How does a small protein grip a surface where oily and charged groups lie side by side? This site on a bacterial carbonic anhydrase offers a strand running through hydrophobic and acidic residues, a neighbouring helix and an acidic tail. All structures here come from a model, and all effects on binding are computed from them, not measured.

Target sequence: MGVEHHCEAVVVSCIDYRFQGYLKDFLYENLKDKTFDYIGFAGSTKDLDIIMGQIEISVRLHNIKRAVLIHHEDCGAYGAEGSLARHTQDLLKAKTEINEKFPSLNVDLYYLKLDGSFVDISASEPE

Starting minibinder: GKKKEFALAYDDKGVLRLILLIVIKKDGGDDEDDITVIAKNEKGEELTLEQLSDTTLRAILKVKKKDKTLPLLKRKVRKVLRKR

Backbone model:
């Protein structure tokens, strides 16, 4: 059997240089023993059409099972609008659109604070 | 102790609400009595679980996520609801 192109996840985060060490440490723990695709884009999922196009590639070519979407505190692409509430809204919108197109993907959402801590972003399931 | 942070979005009568939950677990504890929960609402006020509305508490119970801390949190939430 030849090697199929397969990895566990696609990870999406902002390009912000301040957070790369925190991302490295987090991904080592969260995805240890697993391989993943990585997408660094200014504002992370803020430009959702572009991000969706890249996720589709990971699904089609690498048969991923997870999407890990990471926004961060003090994001330059958001400027003054970059509250926890606004980032949460955008992350949840991204999860909804991803699951509409790829219902089997498990989508995990995080907000990375300046101190390096990760806040797990969740929504209450309907009914 | 180990610290885990959740931000929970939920619907409250057609309004999207956000609550931050900071869960601090004692080392070696596996019981809901071994965790402390600090909630922060959108105004930045710190609240205990007992100070949260039934709507907010039930929203926590509806979170579906693979996480070691979440079952402990849910058990503690259920205890609060039973006493009401």
């Amino acid at each position: 059997m030849g090697v199929e192109h397969h990895c566990e996840a696609v990870v999406v985060s902002c390009i912000d240089y301040r957070f790369q060490g925190y991302l490295k440490d987090f991904l080592y723990e969260n995805l240890k023993d697993k391989t993943f695709d990585y997408i660094g884009f200014a504002g992370s999922t803020k430009d959702l059409d572009i991000i969706m196009g890249q996720i589709e590639i990971s699904v089609r070519l690498h048969n991923i099972k997870r999407a890990v979407l990471i926004h961060h505190e003090d994001c330059g692409a958001y400027g003054a609008e970059g509250s926890l509430a606004r980032h949460t809204q955008d992350l949840l919108k991204a999860k909804t659109e991803i699951n509409e197109k790829f219902p089997s993907l498990n989508v995990d959402l995080y907000y990375l604070k300046l101190d390096g801590s990760f806040v797990d972003i969740s929504a209450s399931e309907p009914e | 102790g180990k610290k885990k942070e959740f931000a929970l979005a939920y619907d409250d009568k057609g309004v999207l609400r956000l609550i931050l939950l900071i869960v601090i677990k004692k080392d070696g504890g596996d019981d809901e009595d071994d965790i402390t929960v600090i909630a922060k609402n959108e105004k930045g006020e710190e609240l205990t679980l007992e100070q949260l509305s039934d709507t907010t508490l039930r929203a926590i119970l509806k979170v579906k996520k693979k996480d070691k801390t979440l079952p402990l949190l849910k058990r503690k939430v259920r205890k609060v609801l039973r006493k009401r």

Each variant is compared with the baseline, the best design so far. Residues named here with numbers of 84 or above are the target's; the rest are the binder's.

## Position 10

Binder Tyr10, on the first strand, only grazes target Ser124. Does the swap Y10Q matter?

It does: the calculation disfavors it. Gln10 finds no lasting partner, and binder Leu8 loses its packing against Ser122 and Ser124. The ring may help position its neighbours.

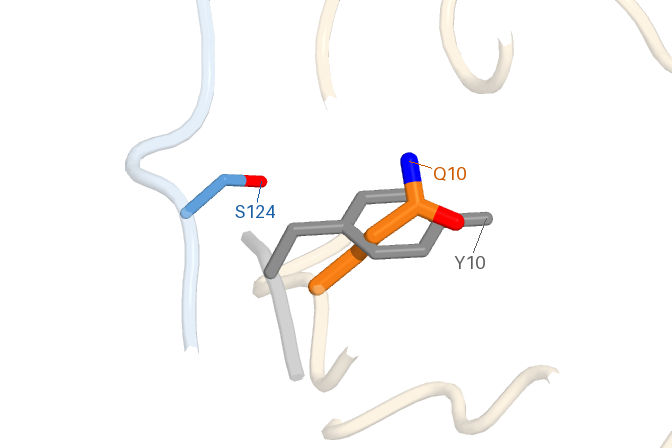
Y10Q beside Ser124, with the old side chain gray, the new one orange and target residues blue. In every panel, a dashed line is a polar contact in that particular model; a bond that most other predictions lack is treated as absent in the text.

## Position 18

On the binder's second strand, Leu18 rests against Leu84, Ala85 and Thr88 of the target helix. What does shortening it with L18V do?

The swap is predicted to stabilize the complex and joins the baseline. Val18 keeps Ala85 and Thr88, while binder Ala7 now reaches Leu84 and Leu20 reaches Val119. A smaller side chain probably lets the sheet settle closer.

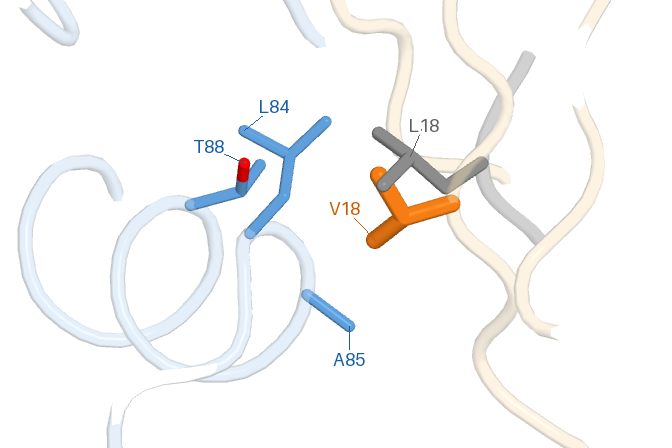
L18V with target Leu84, Ala85 and Thr88.

## Position 8

Leu8, in the binder's first strand, lies against target Ser122, Ala123 and Ser124. How does its isomer fare in L8I?

The calculation favors it, and it is carried forward. Ile8 merely brushes Ser122 and Ser124, so contacts do not explain the gain. Isoleucine's preference for strands might.

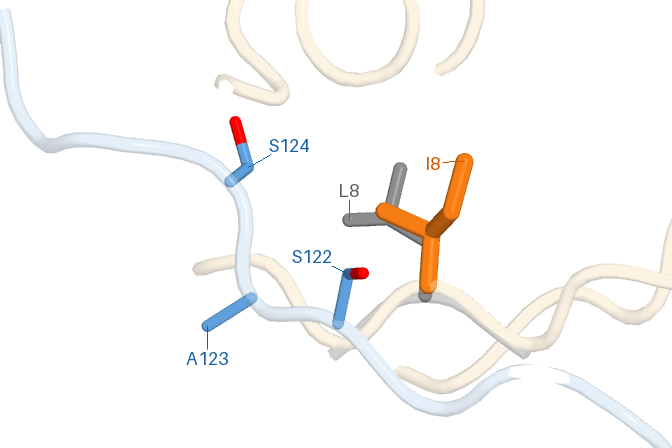
L8I with target Ser122, Ala123 and Ser124.

## Positions 3, 6 and 42

First-strand Lys3 hydrogen-bonds to target Ser117, Phe6 leans on Asp120, and loop residue Glu42 touches Ala85. What follows from combining K3Y, F6W and E42Q?

The trio is predicted to destabilize the complex and is dropped. Trp6 and Gln42 keep the old partners, but Tyr3 hardly reaches Ser117. The lost hydrogen bond may matter, though no swap is isolated.

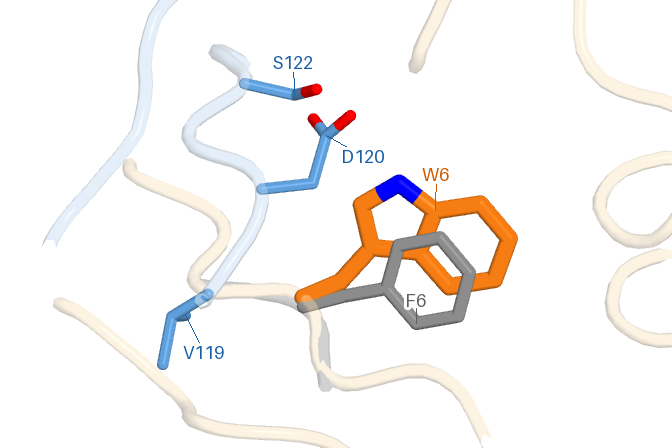
F6W with target Val119, Asp120 and Ser122.

## Proline at position 5

First-strand Glu5 forms a salt bridge with target Lys113, hydrogen-bonds to Ser117, touches Val119 and pairs backbones with Asp120. What does E5P bring?

This variant is disfavored by the calculation. Pro5 retains the Val119 and Asp120 contacts but loses both polar side-chain links, and binder Lys4 loses its salt bridge to Asp120. Proline's ring may also strain the strand.

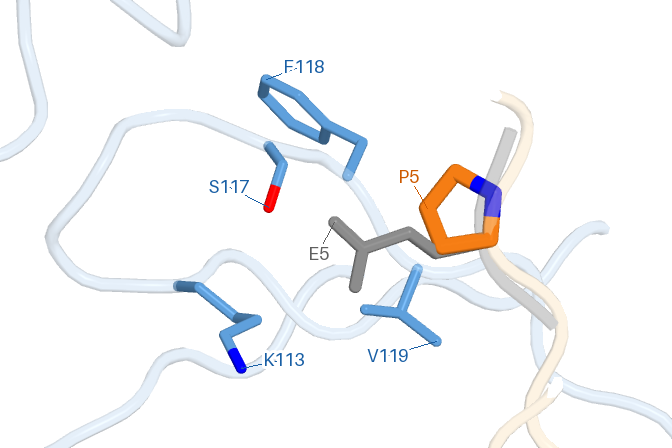
E5P with target Lys113, Ser117, Phe118 and Val119.

## Leucine at position 7

Binder Ala7 touches target Leu84 while its backbone pairs with Asp120 and Ser122. How does a larger hydrophobic group, A7L, fare?

It is predicted to destabilize the complex greatly. Leu7 adds Thr88 and Ile121, but binder Val18 leaves Ala85, Leu16 leaves Gln89 and Lys4 leaves Asp120. The bulk probably wedges the surfaces apart.

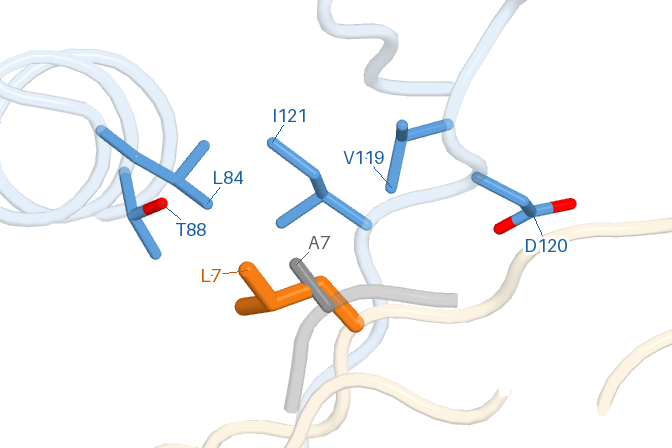
A7L with target Leu84, Thr88 and Val119 to Ile121.

## Position 6

The first strand's Phe6 sits against target Asp120. What happens when F6M removes the ring?

Predicted stability is about the same, and Phe6 stays. Met6 only skims Val119 and Asp120, while binder Lys4 gains packing against Asp120 and Leu20 loses Leu84. The ring seems dispensable.

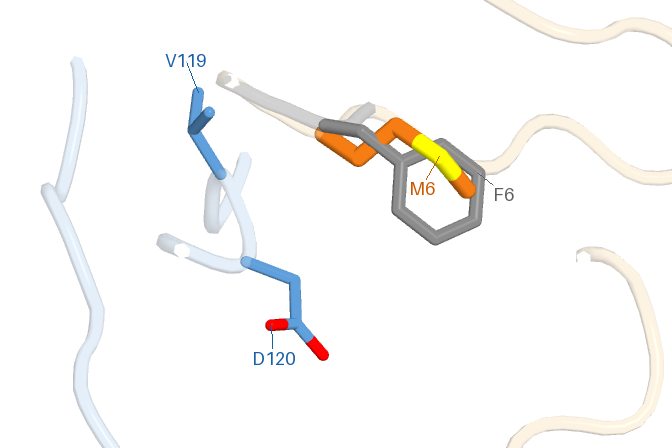
F6M with target Val119 and Asp120.

## Positions 7, 16 and 18

Along the target helix, Ala7 meets Leu84, second-strand Leu16 meets Gln89, and Val18 now touches Leu84, Ala85 and Thr88. What if A7G, L16F and V18M redistribute the bulk?

The calculation has no clear preference, so the baseline holds. Gly7 keeps its backbone bonds but loses Leu84, Phe16 spreads onto Ala85 and Thr88, and Met18 keeps valine's partners. Gains and losses may cancel.

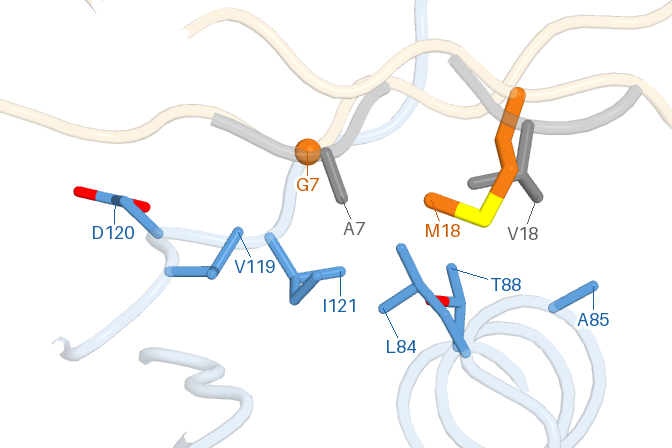
A7G and V18M with target Leu84, Ala85, Thr88 and Val119 to Ile121.

## Position 16

Binder Leu16 touches only target Gln89. Does introducing a charge with L16K change anything?

The variant is neither favored nor disfavored by the calculation, and is not kept. Lys16 has no persistent target contact, suggesting that the leucine contributes little.

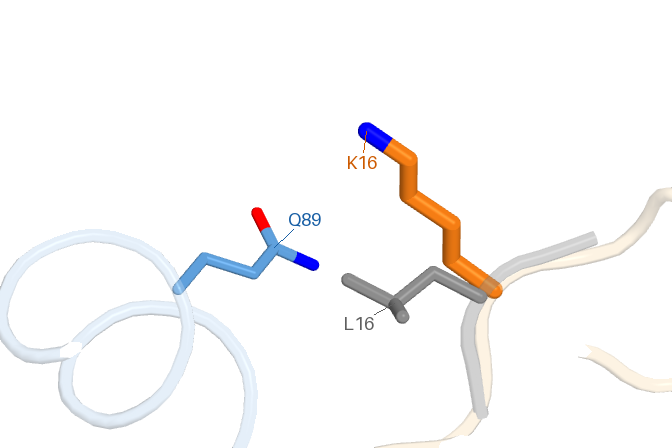
L16K with target Gln89.

## Positions 16, 62 and 65

Leu16 still touches target Gln89. In the binder's first helix, Lys62 shares a backbone hydrogen bond with Glu125 and a salt bridge with Glu127, while loop residue Lys65 bridges to Asp120. What do L16N, K62R and K65R do together?

They are predicted to stabilize the complex, and all enter the baseline. Asn16 lets go of the target. Arg62 adds packing and another hydrogen bond at Glu125, and Arg65 bridges both Asp108 and Asp120 while hydrogen-bonding to Tyr110. Arginine's broad guanidinium group plausibly suits these clustered acids, though the credit cannot be divided among the swaps.

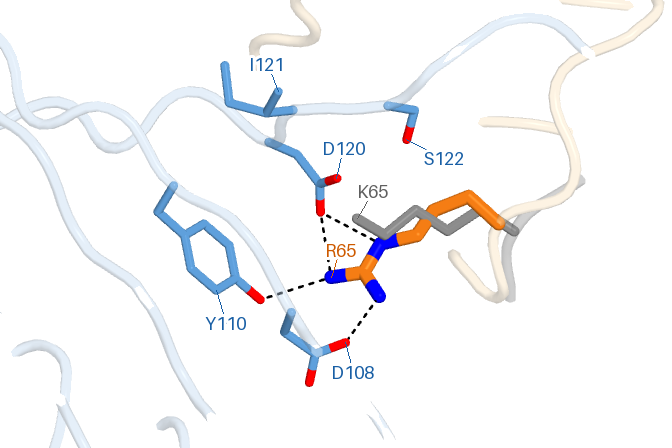
K65R with target Asp108, Tyr110 and Asp120 to Ser122.

## Positions 5, 59 and 65

Glu5 contacts target Lys113, Ser117, Val119 and Asp120; the backbone of helical Ala59 bonds to Ser124; and Arg65 holds Asp108, Tyr110 and Asp120. Where do E5P, A59L and R65E lead?

The calculation strongly disfavors the combination. Leu59 adds packing against Ser124, but Pro5 again loses Lys113 and Ser117, Glu65 disengages, and binder Leu20 loses Leu84 and Val119. Repulsion between Glu65 and the aspartates probably compounds the proline's cost.

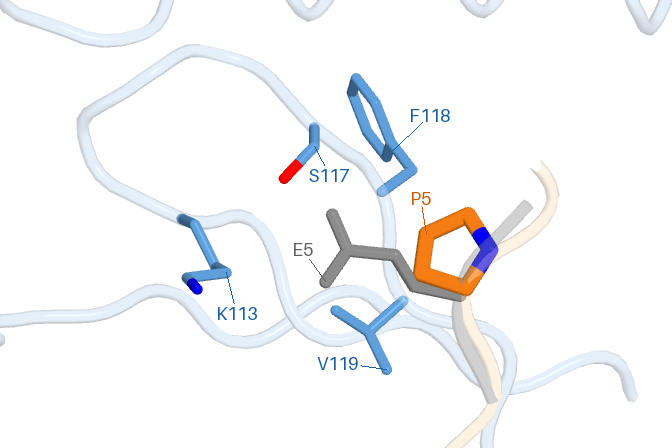
E5P, one of the three swaps, with target Lys113 and Ser117 to Val119.

## Position 64

Lys64, in a binder loop, lies against target Glu125. What is the effect of making it hydrophobic with K64I?

A less stable complex is predicted. Ile64 has no steady partner, Arg62 loses its packing and backbone pairing with Glu125, and Arg65 loses its bridge to Asp108. New contacts at Ser122 and Ser124 apparently fail to compensate. Lysine may help align this loop with the acidic tail.

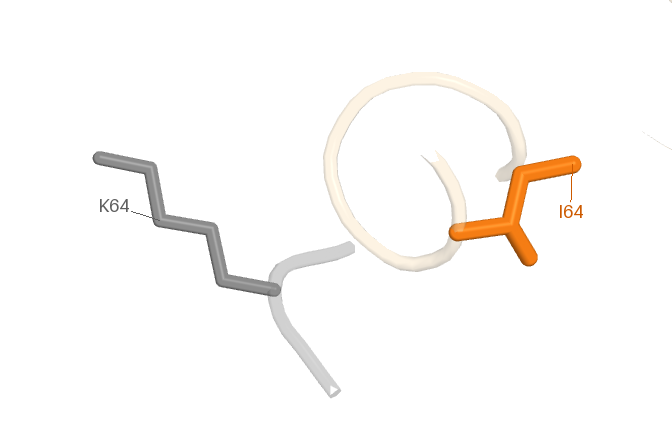
K64I, with the old binder laid onto the new pose and no target residue near enough to draw.

## Histidine at position 7

Binder Ala7 still faces target Leu84 from the paired strand. How does A7H, with its polar ring, compare?

It is heavily disfavored by the calculation. His7 reaches Ile121 and hydrogen-bonds to Thr88, yet binder Val18 loses Leu84 and Ala85, and Glu5 loses Ser117. As with leucine, crowding is the likely cause.

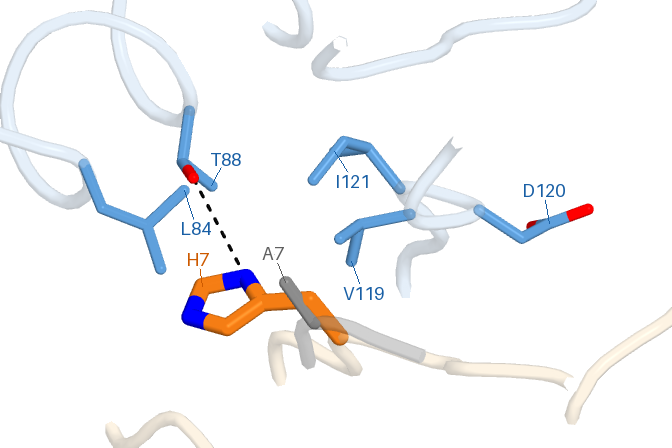
A7H with target Leu84, Thr88 and Val119 to Ile121.

## Glutamine at position 5

Binder Glu5 pairs its charge with target Lys113 and bonds to Ser117. What if E5Q neutralizes it?

Computed stability hardly moves, and Glu5 remains. Gln5 hydrogen-bonds to both partners and keeps the other contacts, so the charge appears unnecessary.

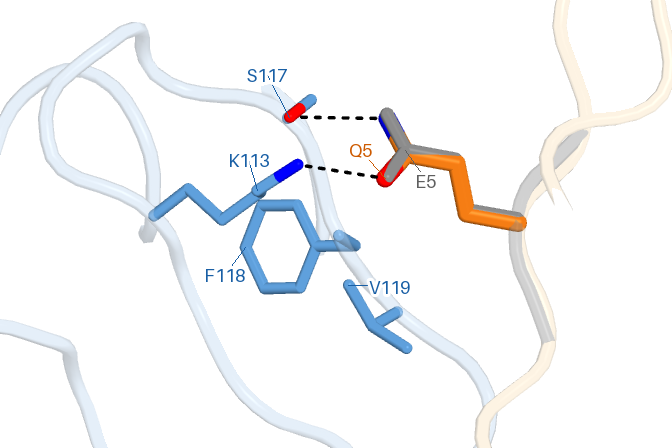
E5Q with target Lys113 and Ser117 to Val119.

## Arginine at position 5

And if E5R reverses the charge that Glu5 presents to target Lys113 and Ser117?

Again the calculation is indifferent, leaving the baseline unchanged. Arg5 lacks both polar links but rests against Ser117 and Val119 and keeps the backbone bond to Asp120. Proline's penalty therefore probably reflects strand geometry more than those lost links.

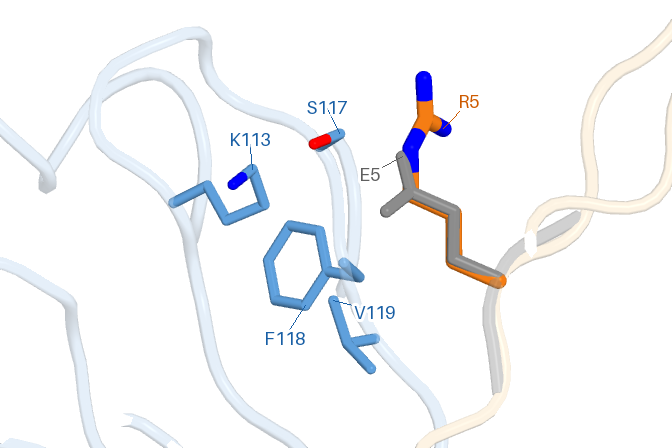
E5R with target Lys113 and Ser117 to Val119.

## Position 62

Binder Arg62 hydrogen-bonds to target Glu125 and forms a salt bridge with Glu127. What does R62Y do?

Predicted binding is essentially level, so arginine stays. Tyr62 gives up Glu127 but keeps the backbone pairing and lies against Glu125 and Pro126. Ring packing may replace the charge interaction.

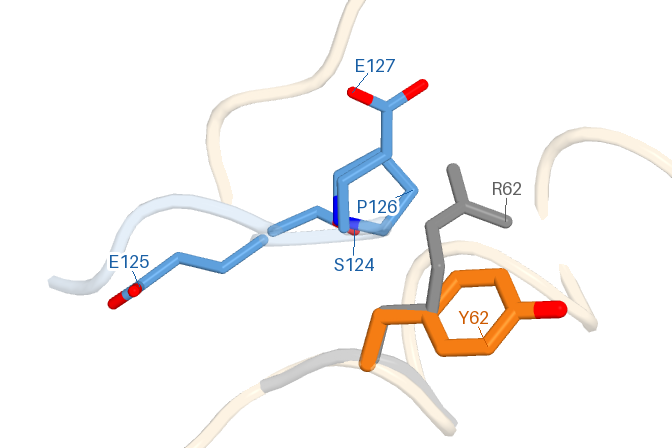
R62Y with target Ser124 to Glu127.

## What the target asks for

The best design carries L8I, L16N, L18V, K62R and K65R, and the calculation strongly favors it over the start.

Its sequence: GKKKEFAIAYDDKGVNRVILLIVIKKDGGDDEDDITVIAKNEKGEELTLEQLSDTTLRAILRVKRKDKTLPLLKRKVRKVLRKR

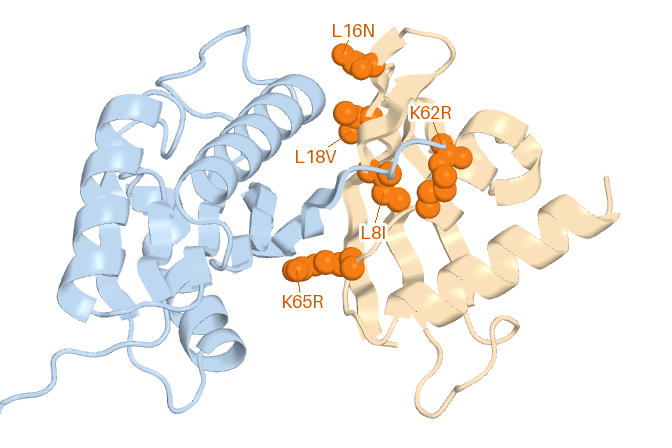
The final complex, with the target pale blue, the binder pale orange and side chains that differ from the start as orange spheres.

The predictions favor a binder strand whose backbone pairs with target Asp120, Ser122 and Ser124 through positions 5, 7 and 9. Position 5 accepts glutamate, glutamine or arginine, while isoleucine at 8 and tyrosine at 10 are preferred despite little direct contact. Facing the target helix, compact side chains do well: alanine at 7 and valine at 18, alongside Leu20. Position 16 is permissive.

Near the target's acids, the predictions favor lysine at 64 and the combination containing arginines at 62 and 65, although tyrosine also serves at 62. They argue against proline at 5, bulk at 7, isoleucine at 64 and, less certainly, an acid at 65.